# Mutating a minibinder against DinB

The target is the damage-inducible protein DinB from Ignavibacteriota.

Target sequence: MLNEPDNTDALLQHLKWADAEVWKKVLALNAPEKDERITKLLYHLHQVQYAFYFLWSGLPVEIAKPESFTNLNSIAKWGFDYQNKLDEFLQSNKADEKEKLIDIPWSKFLERKTGKKVVTATLRETMFQVALHSTYHRGQINTRLRELGGEPPSVDFIIWIWLNKPNADWSYLFQP

Starting binder sequence: SIEELVKEFDNPQLIEMIIFFFSDDDDDDDEDLIEFYELALKKLEKSGSKSADTKYVISELRKALDRYRRR

Computed backbone of the complex, before any changes:
Amino acid sequence: MLNEPDNTDALLQHLKWADAEVWKKVLALNAPEKDERITKLLYHLHQVQYAFYFLWSGLPVEIAKPESFTNLNSIAKWGFDYQNKLDEFLQSNKADEKEKLIDIPWSKFLERKTGKKVVTATLRETMFQVALHSTYHRGQINTRLRELGGEPPSVDFIIWIWLNKPNADWSYLFQP
Amino acid sequence: SIEELVKEFDNPQLIEMIIFFFSDDDDDDDEDLIEFYELALKKLEKSGSKSADTKYVISELRKALDRYRRR
Repeated sequence: MLNEPDNTDALLQHLKWADAEVWKKVLALNAPEKDERITKLLYHLHQVQYAFYFLWSGLPVEIAKPESFTNLNSIAKWGFDYQNKLDEFLQSNKADEKEKLIDIPWSKFLERKTGKKVVTATLRETMFQVALHSTYHRGQINTRLRELGGEPPSVDFIIWIWLNKPNADWSYLFQP
Repeated sequence: SIEELVKEFDNPQLIEMIIFFFSDDDDDDDEDLIEFYELALKKLEKSGSKSADTKYVISELRKALDRYRRR
């Protein structure tokens, strides 16, 4: 019996590793919490990730508010918790139904704006969206990282492949 | 209509997602987006809700409308 790897699984495993590498560099900055721009970008990165997690799970979209985070480190732990939520979903029977249609409530605004009916995306397509959208925002975060005097990590998908697909390393969040 | 669309969104976080997905690139005078912001703001202010979600989304709607007025 053959198990074929799914390309969406690879994209989402890379996402976990890349998020951990970016956060490592952000938290190594001098006083990163003072920069509102990088804080907003990091919150937004996980905001969208959680939004799709709730949609995929058939749950109401109930995302932690920015005010509920006491500091930047608490946002990083929220990103770590997303990794666990993602793993739980990917191991579930729901994750196997790649062609199931996923209703995205905010897509109706585009329909109103353009006058064209929107096509409903599949789970597979929304998994691509999460990976691609996360990559886009990591690019913005890495640009800001350099502007703040840090060294952004090399998190291209091909680098992850060349390194033999390392697991995400969040151990830095749990050091004294 | 945009008014009927705004009535469908009972969750302030869904209004936030529209702000996020549709305003990221806009230097545009998008009349439909401006109308959405105005109607959503009116709805949330009329609700009288003091929840952190509602306060946050009201703040983000006001920021979005201010950007269009500064142009």

Every structure here is a prediction, and every outcome is computed from those structures rather than measured.

## Ile18Val

Ile18Val, in the binder's second helix, leaves predicted affinity about the same, so the starting design remains the incumbent, the best so far. Isoleucine rests against target Trp106 and Phe109, and valine keeps both contacts. This aromatic patch apparently tolerates a hydrophobic partner one carbon smaller.

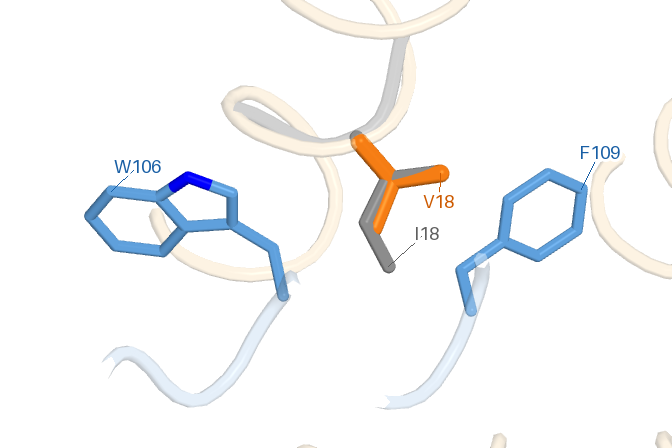
Ile18Val beside target Trp106 and Phe109, with the old side chain gray, the new one orange and target residues blue. Here and below, any dashes link polar atoms that lie close in one sampled model; a bond that most other predictions lack is treated as absent in the text.

## Gln13His

Gln13His, also in helix 2, ties with the incumbent and is not kept. Glutamine contacts target Glu62, while histidine also reaches Val61 and Ile63 and hydrogen-bonds to the Ile63 backbone. Elsewhere, binder Asp53 loses its salt bridge to target Lys65, which may cancel the local gain.

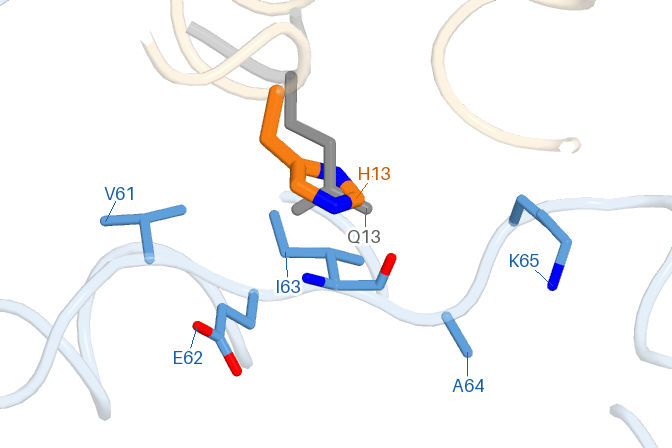
Gln13His with the target stretch from Val61 to Lys65.

## Glu16Leu

With Glu16Leu in helix 2, predicted affinity is essentially unchanged, and glutamate stays. Its hydrogen bond to target Gln47 gives way to a glancing contact from leucine. That bond may contribute little, as often happens when water can satisfy the same polar groups.

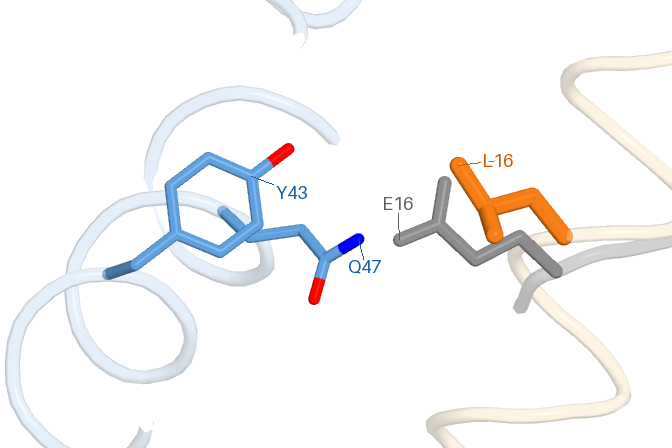
Glu16Leu near target Tyr43 and Gln47.

## Ile18Ser

Ile18Ser is predicted to destabilize the complex and is dropped. The mutant cannot be placed reliably on the target, so its contacts are unknown. Since valine is tolerated here, serine is probably too small or too polar to cover target Trp106 and Phe109.

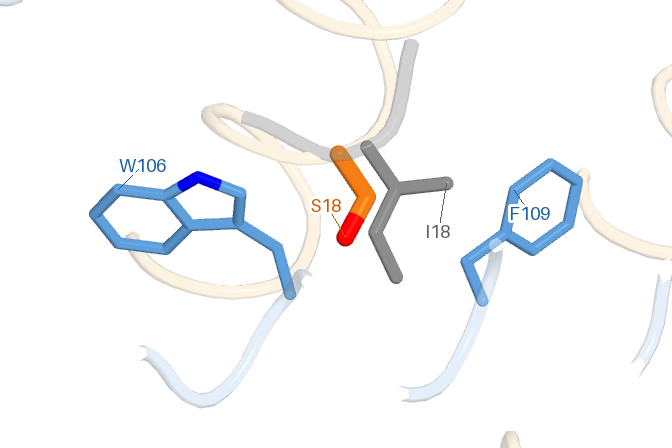
Ile18Ser with target Trp106 and Phe109.

## Phe22Arg

Predicted affinity falls with Phe22Arg in helix 2, and the incumbent stands. Phenylalanine lies against target Phe109 and Leu110, whereas the arginine design has no dependable binding geometry. A charged group is plausibly a poor substitute for a ring among these nonpolar neighbors.

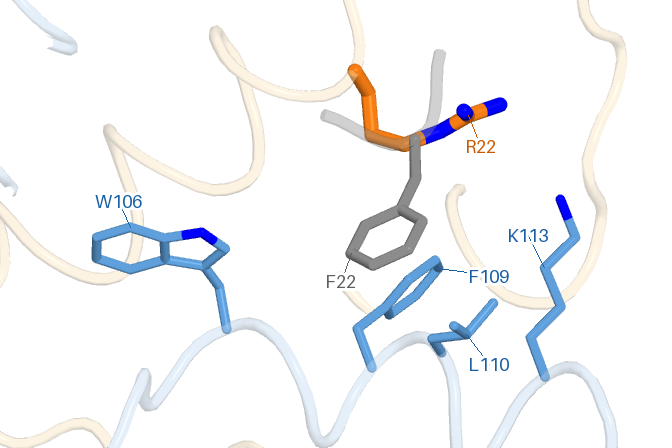
Phe22Arg with target Trp106, Phe109, Leu110 and Lys113.

## Phe9Gly

Phe9Gly, in the loop after helix 1, scores level with the incumbent and is not adopted. The ring's contact with target Pro105 disappears, and glycine finds no lasting partner. Binder Met17 gains contact with target Ile63, while binder Glu16 and Phe20 lose their interactions with target Gln47 and His44, respectively. In this background, the ring seems dispensable.

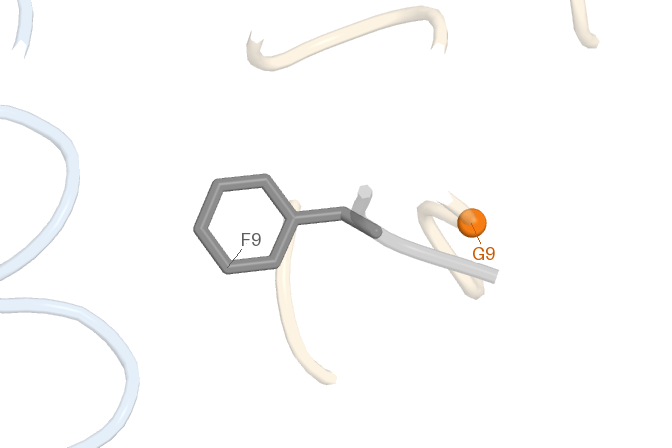
Phe9Gly, with the old binder laid onto the new pose.

## Asp32Tyr

Asp32Tyr, in helix 3, is predicted to stabilize the complex, and this design becomes the incumbent. Aspartate only grazes target Phe109, Arg112 and Lys113, but tyrosine settles against all three. Its broad ring can cover both an aromatic neighbor and the hydrocarbon stems of basic side chains. That likely outweighs the lost contact between binder Leu5 and target Lys108.

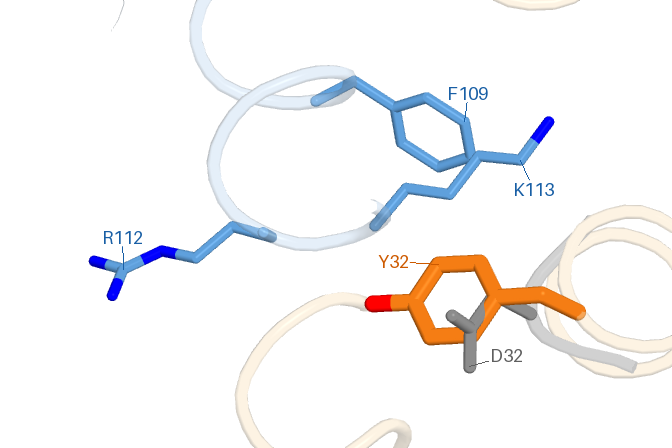
Asp32Tyr beside target Phe109, Arg112 and Lys113.

## Phe9Gln

Phe9Gln is inferior by the score and is discarded. In the incumbent, which now carries Tyr32, binder Phe9 touches target Lys108 and Phe109, while glutamine holds no persistent contact. The ring may matter more than it did when glycine was tried, although both the replacement and the background differ.

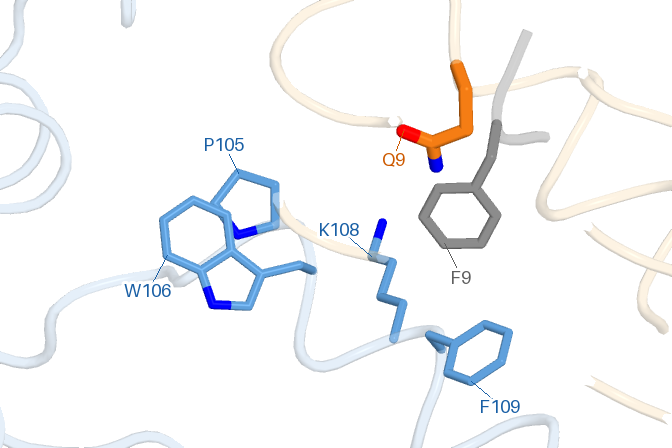
Phe9Gln with target Pro105, Trp106, Lys108 and Phe109.

## Phe21Ile

Predicted affinity is lower with Phe21Ile in helix 2, so phenylalanine is retained. The ring spans target Phe52 and Trp106, but isoleucine reaches only Trp106. Hydrophobicity alone seems insufficient here, and the ring's reach or flat shape probably matters too.

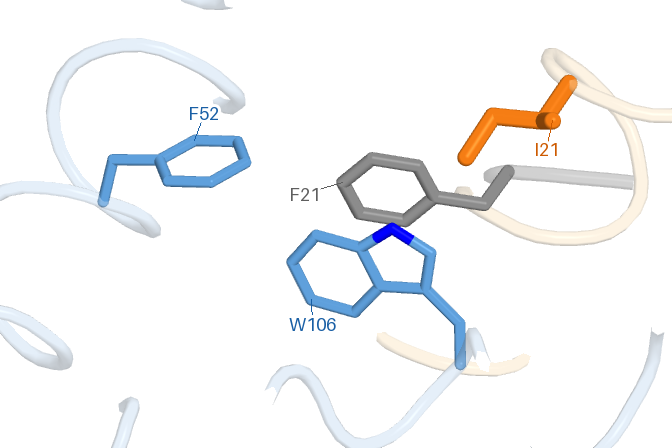
Phe21Ile beside target Phe52 and Trp106.

## Leu5Tyr

Leu5Tyr, in helix 1, is predicted to destabilize the complex severely and is rejected. Leucine nestles against target Phe109 and Arg112, and the mutant yields no trustworthy arrangement to compare. The larger, more rigid tyrosine may not fit, even though tyrosine at binder position 32 suits the same target residues.

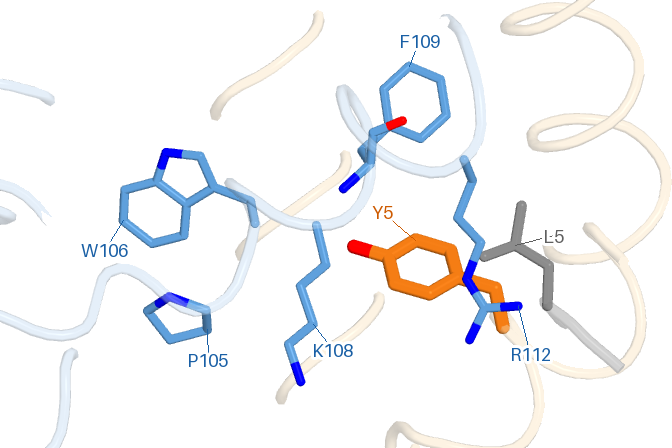
Leu5Tyr with target residues including Lys108, Phe109 and Arg112.

## Phe22Lys

With Phe22Lys, predicted affinity falls and the incumbent holds. The ring's contacts with target Phe109 and Leu110 are replaced by a backbone hydrogen bond to target His44 as the binder shifts. New contacts form with target Val61, Ile63 and Lys108, but binder Leu14 leaves target Pro105, binder Ile18 leaves target Phe109, and binder Glu16 loses a salt bridge to target Lys65. As with arginine, losing a nonpolar anchor is the likely cost.

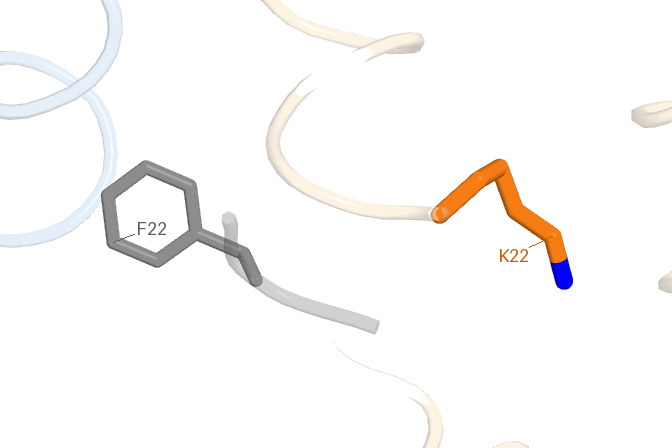
Phe22Lys, with the old binder superimposed on the new pose.

## Phe22Pro

Phe22Pro is far inferior by the score and is set aside. No credible placement emerges for this design. Proline removes the ring that meets target Phe109 and Leu110, and it also lacks the backbone hydrogen-bond donor a helix uses. Distortion of helix 2 could explain why it costs more than either charged replacement.

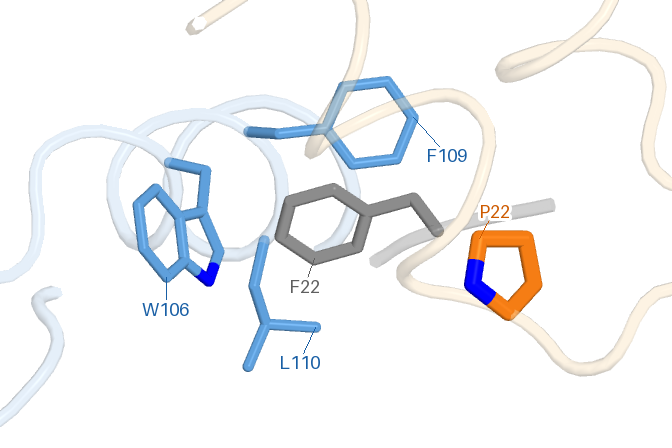
Phe22Pro with target Trp106, Phe109 and Leu110.

## Phe20Val

Predicted affinity rises with Phe20Val in helix 2, which joins Asp32Tyr in the incumbent. Phenylalanine contacts target His44, Gln47 and Val48, whereas valine keeps only Gln47. Binder Arg67 also comes close to target Lys40, a normally repulsive pairing. These contacts do not explain the gain, though the smaller side chain might relieve crowding.

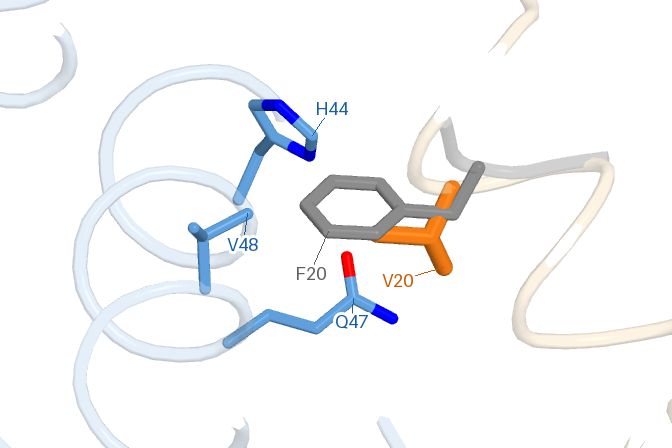
Phe20Val beside target His44, Gln47 and Val48.

## Phe9Leu

Predicted affinity falls sharply with Phe9Leu, which is not carried forward. The incumbent's Phe9 sits against target Trp106 and Phe109, but leucine maintains no contact and the binder repositions. Binder Leu14 loses target Pro105 and Trp106, and binder Met17 loses target Ile63. Fresh contacts with target Val61, Lys108 and Phe109 apparently fail to compensate. The ring may help set the binder's orientation in this background.

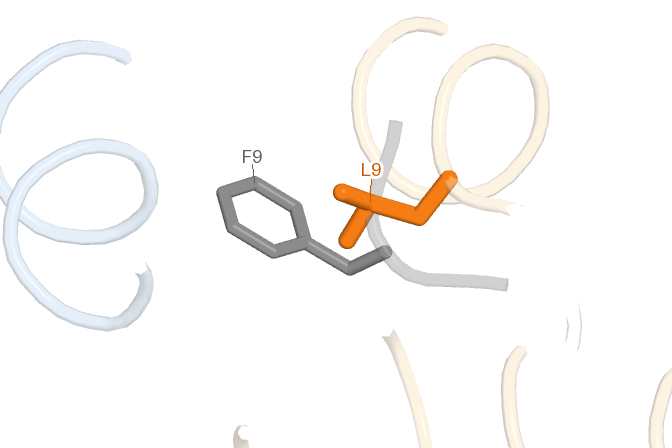
Phe9Leu, with the old binder overlaid on the new pose.

## Ile2Tyr

Ile2Tyr, in helix 1, is superior by the score and enters the incumbent. Neither side chain engages the target consistently. Elsewhere, binder Phe9 gains contact with target Arg112, and binder Asp26 forms a hydrogen bond to target Gln140. The benefit is therefore probably indirect, perhaps a small adjustment in how the binder sits.

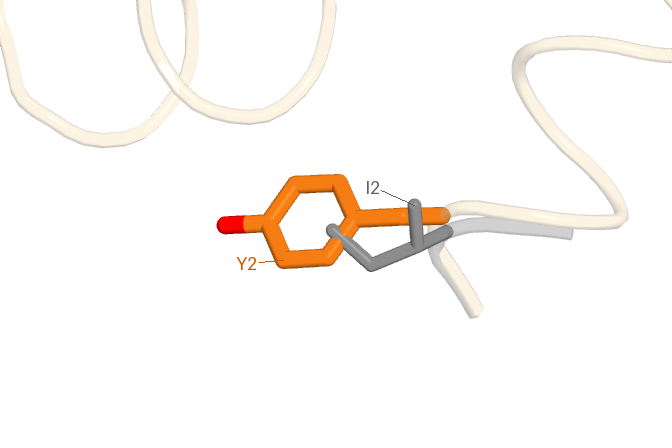
Ile2Tyr, with no target residue near enough to draw.

## What this target wants from a binder

The best design overall is Ile2Tyr + Phe20Val + Asp32Tyr. Its predicted affinity is far higher than the starting binder's, and its interface is modelled with confidence.

Final binder sequence: SYEELVKEFDNPQLIEMIIVFFSDDDDDDDEYLIEFYELALKKLEKSGSKSADTKYVISELRKALDRYRRR

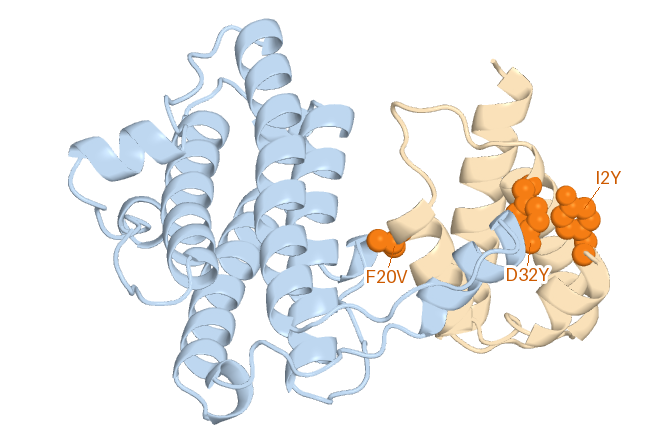
The final complex, with the target pale blue, the binder pale orange and the side chains of Ile2Tyr + Phe20Val + Asp32Tyr as orange spheres.

The predictions favor nonpolar coverage of the target helix bearing Trp106 and Phe109. On the binder, that means phenylalanine at positions 21 and 22, leucine at 5, isoleucine or valine at 18, and tyrosine at 32, which in the final model also hydrogen-bonds to the backbone of target Arg112. With Tyr32 present, phenylalanine is preferred at 9. Valine at 20 and tyrosine at 2 are favored for less evident reasons.

Binder Leu14, Met17, Leu33, Phe36 and Tyr56 add further packing. Binder Glu8, Glu16, Asp25, Asp26 and Asp30 form salt bridges with target Arg112, Lys65, Lys40, Arg37 and Lys113, respectively. Of these supporting residues only Glu16 is tested, with no clear effect in the starting background.

The predictions argue against charge or proline at binder position 22, serine at 18, isoleucine at 21, tyrosine at 5, and glutamine or leucine at 9. They favor side chains that fit the target's aromatic patch, and extra contacts elsewhere do not by themselves raise predicted affinity.